Designing a minibinder against a plant SOSS complex subunit B homolog

The surface this binder covers is a patch of strands and loops on the SOSS complex subunit B homolog from Pentapetalae. It mixes hydrophobic side chains with charged ones, mostly acidic, and includes the end of the chain. The binder is a helical protein of 86 residues.

Target sequence: MEAEATVQPLISIAPAVQNNINAKFIMLDKGRTTVEWNTKTCLSLVADDTAAVHFQLWGDECEAFEPGDILLLSNGIFSSSSGRSNNNHHHVLRAGKRGKAEKVGEFAMVFVETPNLSEILWGSDPKDSRKYVQQAVISPYSTIFRPVI

Starting binder sequence: MSLEERIEKVFFLEFFIRQVFRELVGRDKKSKEGEAEALLEERLFDVHVKLSEDYKAGRISRKEYWEKMRKAILKFLEENKEEFLQ

Co-folded model of the target and the binder:
Amino acid sequence: MEAEATVQPLISIAPAVQNNINAKFIMLDKGRTTVEWNTKTCLSLVADDTAAVHFQLWGDECEAFEPGDILLLSNGIFSSSSGRSNNNHHHVLRAGKRGKAEKVGEFAMVFVETPNLSEILWGSDPKDSRKYVQQAVISPYSTIFRPVI
Amino acid sequence: MSLEERIEKVFFLEFFIRQVFRELVGRDKKSKEGEAEALLEERLFDVHVKLSEDYKAGRISRKEYWEKMRKAILKFLEENKEEFLQ
């Protein structure tokens, strides 16, 4: 009966061995659905009023959401994209097995497209190997879902 | 219409305008995008209100709503391209 999900702004997200990310964001763009290990996958661009990030859709999620949907993510994960490409440093947001994304609205949400957390090179924190820190900005905007300048 | 409804419709329209600008990636566009955005909001608000009502009532699909708004925005930009797209 209770438990408002406590959401965090996207700018505060960093990779971790274990994540429990609760966030609300709007989908701005959605790529083509492909098949990886016999399961559908689709990369998307999502944002809130603090940052953007790439959100990887998996299985039925690939048809559930479209640009303009406002999503609530519970128990999300921000980690390197596995097996998709040669790009092991590409970090994406996803629901994973434990998490859930659900549509909670549409269109009416303020957003920014920079910084994009998936366009940051993340490296281990020298003070705590379980944490990651930003090492460099690869691009201020998505290199996959480019905005108009 | 109430202030809340008007604000919601402005945000809906703003989303469509920004998405059309995203579709124009790779074109050599100038820094007048903000001016074009403001004029689009002003000129297309009434058109958008009608389409938004049709969508919320189920008279058109979301795909049809998006395509009609996209076409309206692109038409405005084409008719004014000397000012905004060069």

All structures and binding outcomes here are computed, and none is measured. Each variant is compared with its parent, the best design up to that point, beginning with the starting binder.

True or false: R18E is predicted to strengthen binding to the target.

Result: False; predicted binding gets far weaker. In the parent, R18 on the first helix lies against target F111 and hydrogen bonds to its backbone. The variant has no reliable modelled pose. Glutamate cannot donate that hydrogen bond, and its charge probably suits this acidic region poorly.

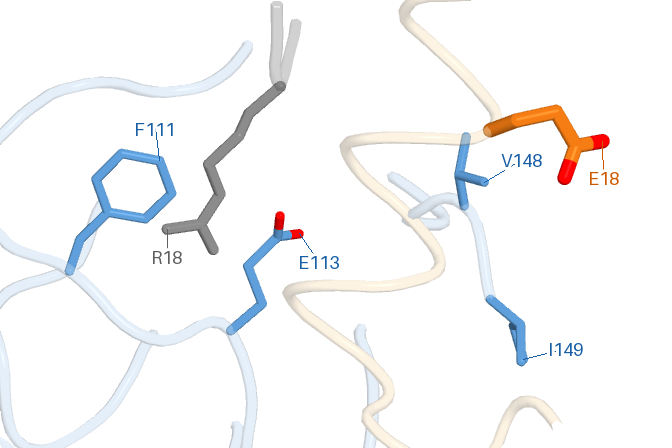
R18E is laid onto the parent's pose, with the old side chain gray, the new one orange and target residues, including F111 and E113, blue. Each close-up shows one of several predicted models, with close polar atoms joined by dashes; the text counts only contacts that most of the models share.

Does R18Q/R22W/L24F make this a weaker binder in the prediction?

Result: Yes, far weaker. On the parent's first helix, R18 bonds to the backbone of target F111, R22 forms salt bridges with target D29 and E113, and L24 only grazes target V148. The variant cannot be placed with confidence. Losing both arginines is a plausible cause, but the replacements are not separated here.

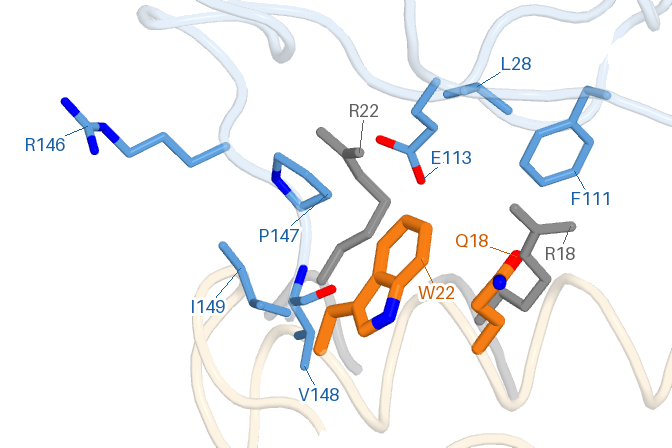
R18Q and R22W are laid onto the parent's pose near target F111, E113 and P147.

How should R22V be ranked against the parent in predicted binding?

Result: Below it. Besides its salt bridges, binder R22 rests against target E113 and P147 and hydrogen bonds to the backbone of F145. Valine is short and uncharged, so it presumably cannot replace these interactions, though its own placement is uncertain.

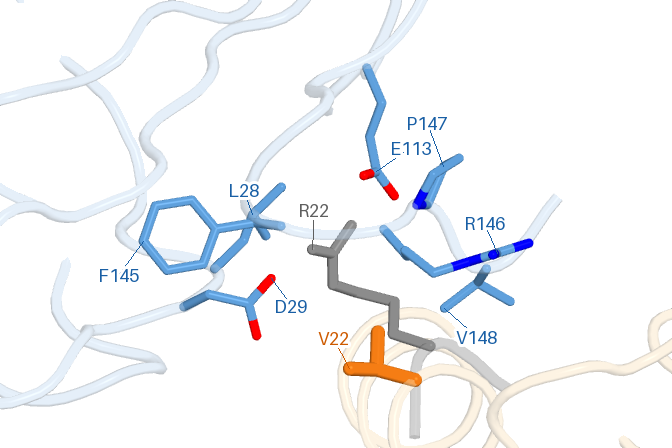
R22V is shown with target D29, E113, F145 and P147.

How does F21I stack up against the parent on modelled binding?

Result: Behind it. Binder F21, on the first helix, only brushes target V148, yet isoleucine leaves the complex without a dependable pose. The contacts do not explain the loss.

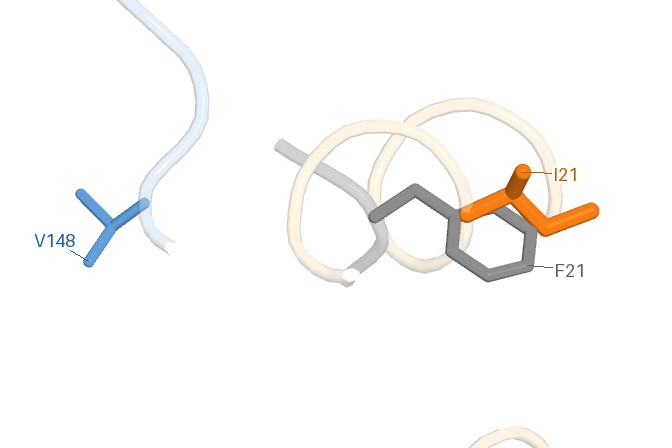
F21I is shown beside target V148.

True or false: R62Y strengthens computed binding.

Result: False; computed binding falls sharply. R62, on the binder's third helix, forms salt bridges with target E66, D69 and E106, hydrogen bonds to the backbone of P67 and lies against F107. No convincing pose emerges with tyrosine, probably because a neutral ring cannot complement that acidic cluster.

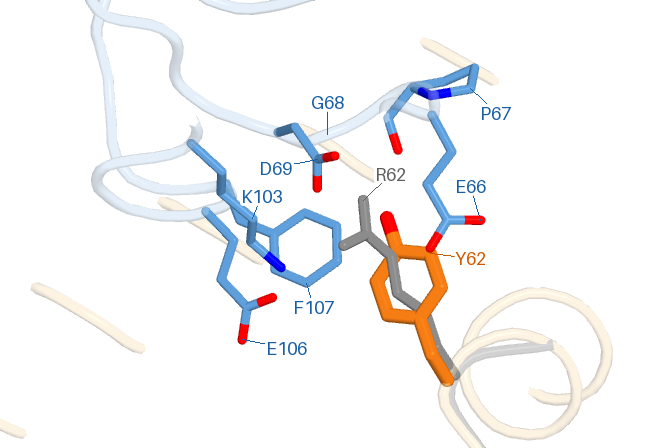
R62Y is laid onto the parent's pose among target E66, D69, E106 and F107.

Is R22L expected to make this a weaker binder?

Result: Yes, weaker, and its pose is uncertain. Leucine could mimic the hydrocarbon stem of binder R22, but it has no charged tip for target D29 and E113. As with valine, hydrophobic character alone seems insufficient.

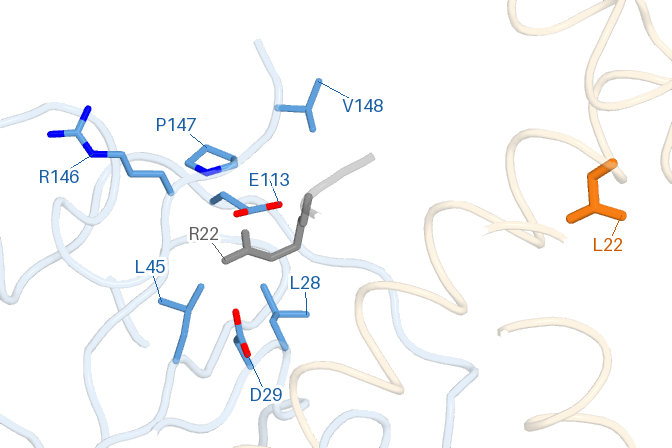
R22L is laid onto the parent's pose near target D29, E113 and P147.

Where should R22Y rank against the parent in predicted binding?

Result: Far below it, with no trustworthy pose. Tyrosine also gives up the salt bridges of binder R22. It fares worse than valine or leucine, which suggests that a bulky ring carries an added cost here.

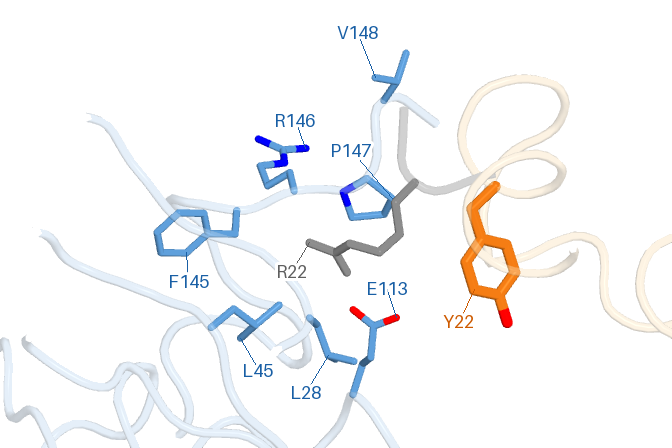
R22Y is shown with target L28, E113, F145 and P147.

How does F15I compare with the parent on computed binding?

Result: It falls behind. F15, on the binder's first helix, sits against target I26, P67, G68 and F107. The variant's placement is unresolved, but a smaller, branched side chain probably covers this largely nonpolar patch less well than a flat ring.

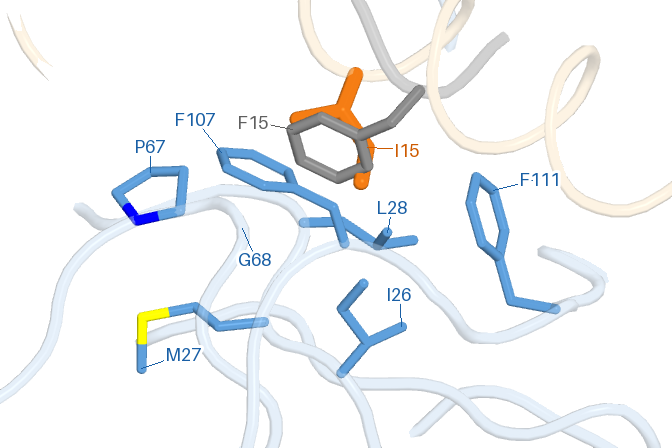
F15I is shown with target I26, P67, G68 and F107.

True or false: F12E is predicted to strengthen binding.

Result: True, predicted binding improves greatly, and this variant becomes the parent. On the first helix, E12 lies against target F107 and A108 just as F12 does, while binder W66 gains contact with target P67 and F107. The glutamate forms no salt bridge with the target. Removing the ring may let the binder settle differently, but the contacts do not fully explain the gain.

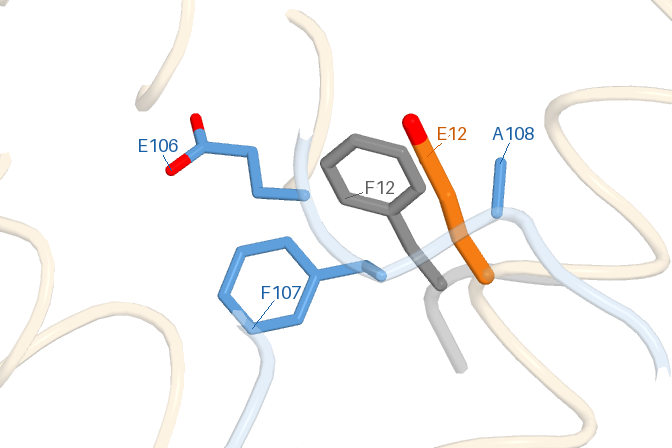
F12E is shown with target E106, F107 and A108.

Does F15Q make the modelled binding weaker?

Result: Yes, far weaker. In the new parent, binder F15 contacts target I26, G68 and F107, and with glutamine no reliable pose is found. A polar amide is probably a poor match for this patch. Together with F15I, this points to a preference for a large hydrophobic ring.

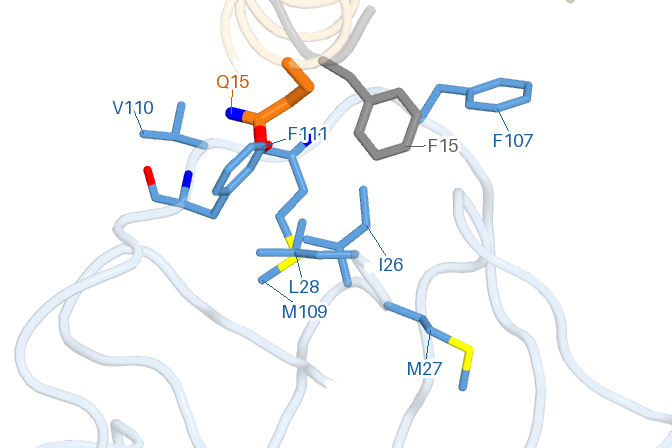
F15Q is laid onto the parent's pose near target I26, L28 and F107.

How should F21M be ranked against the parent in expected binding?

Result: Far below it. Methionine, like phenylalanine, only skims target V148, while binder W66 loses its contacts with target P67 and F107. Since isoleucine also fares poorly, F21 may help hold the binder's own shape, though the interface contacts cannot establish that.

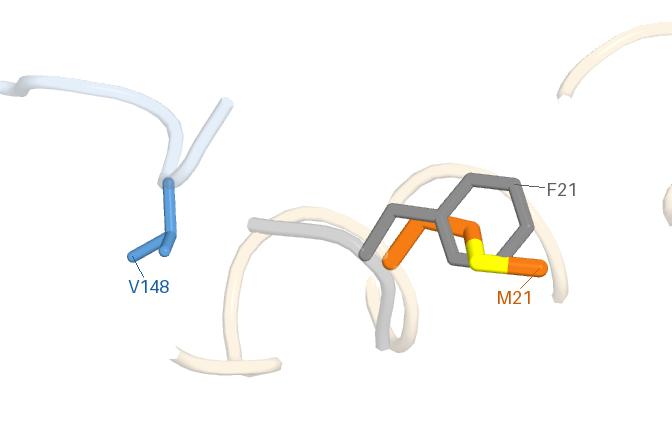
F21M is shown beside target V148.

How does V25G stack up against the parent on predicted binding?

Result: Ahead of it, and V25G is carried forward with F12E. Binder V25 sits in a loop and touches target P147 and V148 in the starting design, but has no lasting contact in the parent. Glycine grazes P147, and binder R22 gains packing against target D29. A more flexible loop may allow that adjustment. The W66 contacts disappear here too, so their loss alone is unlikely to explain F21M.

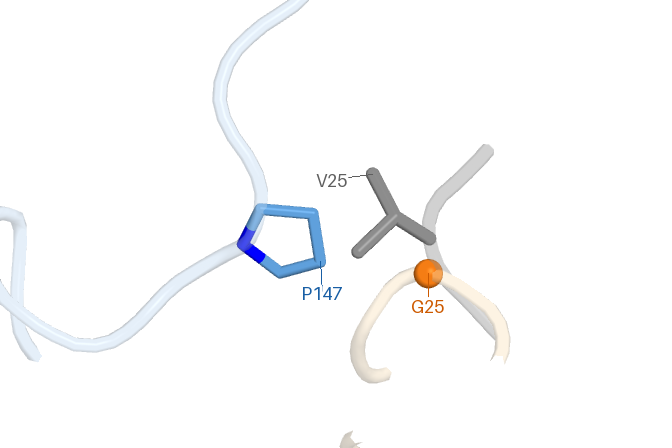
V25G is shown beside target P147.

True or false: E37K strengthens modelled binding.

Result: False; modelled binding is essentially unchanged, and the parent stays. Neither side chain at this position on the second helix keeps contact with the target, which probably explains why reversing the charge matters so little. Binder E8 gains contact with target A108, without evident benefit.

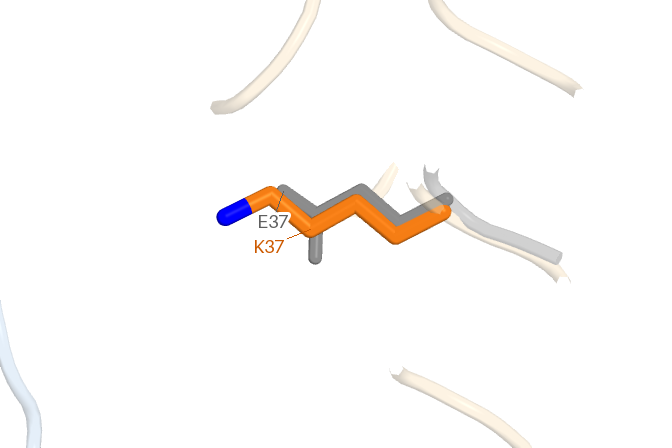
E37K is shown with no target residue close enough to draw.

Does R62A make this a weaker binder in the prediction?

Result: Yes, far weaker. Alanine makes no stable contact with the target, giving up the salt bridges to E66, D69 and E106, the backbone hydrogen bond to P67 and the packing against F107. With both a small side chain and tyrosine faring badly, the missing arginine interactions are a likelier cause than crowding.

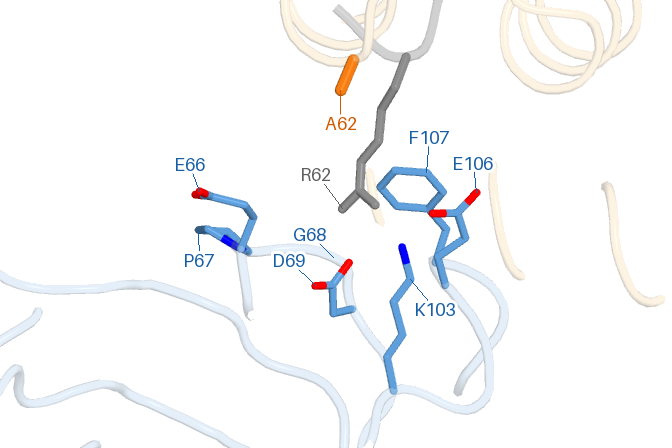
R62A is shown with target E66, P67, D69, E106 and F107.

Where should R18V/R27Y/R62K rank against the parent in computed binding?

Result: Far below it, without a dependable pose. Valine cannot make the hydrogen bond from binder R18 to target F111, while R27, in the binder's loop, has no regular target contact to lose. Lysine keeps the charge at position 62 but lacks arginine's broad, flat tip for bridging several partners. Because the replacements come together, the effect of lysine alone remains unknown.

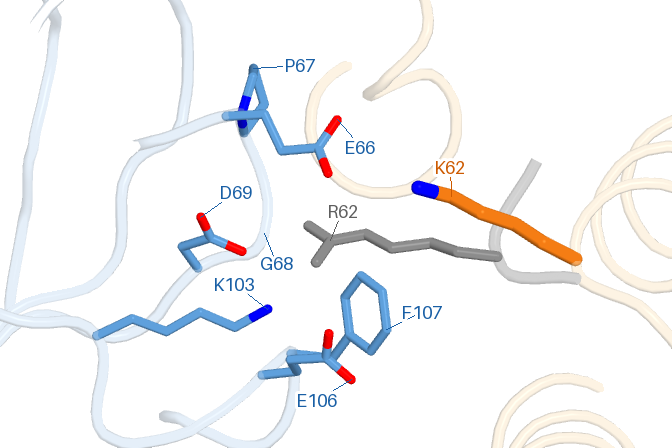
R62K is laid onto the parent's pose among target E66, D69 and E106.

How does D28I/E33A/E37K measure up against the parent on predicted binding?

Result: It comes out ahead and becomes the parent. None of the original residues holds a contact with the target. Now I28 in the binder's loop rests on target V148, A33 on the second helix lightly touches target V148 and I149, and binder E8 meets target A108. Binder K37 still makes no lasting contact, and E37K alone is neutral. The gain therefore probably comes from D28I, E33A or both, which offer nonpolar side chains to the target's hydrophobic tail.

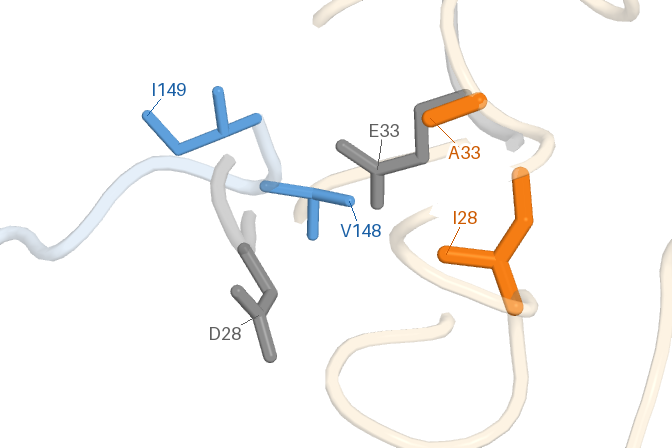
D28I and E33A are shown near target V148 and I149, with the old binder laid onto the new pose.

True or false: E12K is predicted to strengthen binding.

Result: False; predicted binding gets far weaker. Where binder E12 sits against target F107 and A108, lysine scarcely touches them. Along the same helix, E8 loses target A108, F11 loses target M109, and Q19 loses its hydrogen bond to the backbone of target L28. The helix seems to sit less well, although the contacts do not reveal why glutamate is preferred.

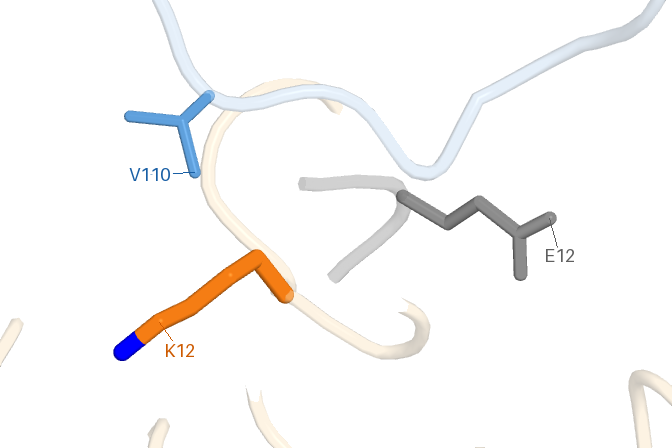
E12K is shown near target V110, with the old binder laid onto the new pose.

The best design overall carries F12E/V25G/D28I/E33A/E37K. Its predicted binding ranks far above that of the starting binder, and its interface is modelled with confidence.

Final binder sequence: MSLEERIEKVFELEFFIRQVFRELGGRIKKSKAGEAKALLEERLFDVHVKLSEDYKAGRISRKEYWEKMRKAILKFLEENKEEFLQ

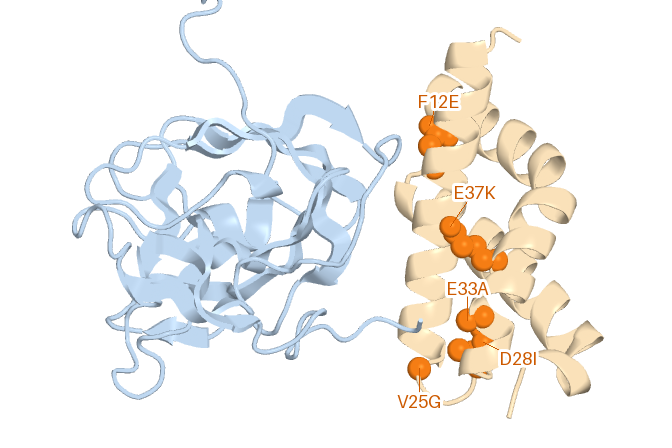
The final complex is shown with the target pale blue, the binder pale orange and the side chains that differ from the start as orange spheres.

The predictions favor arginines facing this target's acidic groups. In the final design, binder R62 bridges target E66, D69 and E106, and binder R22 pairs with target D29. Binder R18 now pairs with target D29 and E113 and bonds to the backbone of L28. The predictions also favor phenylalanine at binder position 15, against the patch around target I26 and F107. Binder F11, F16, Y55 and Y65 add aromatic packing, and Q19 and Y55 add hydrogen bonds, though none of these is varied.

Elsewhere on the binder, the predictions favor glutamate at 12, phenylalanine at 21, glycine at 25, and isoleucine at 28 with alanine at 33 near the target's tail. They argue against phenylalanine or lysine at 12, trading away the ring at 15 or 21, and neutral or acidic replacements for the arginines at 18, 22 and 62.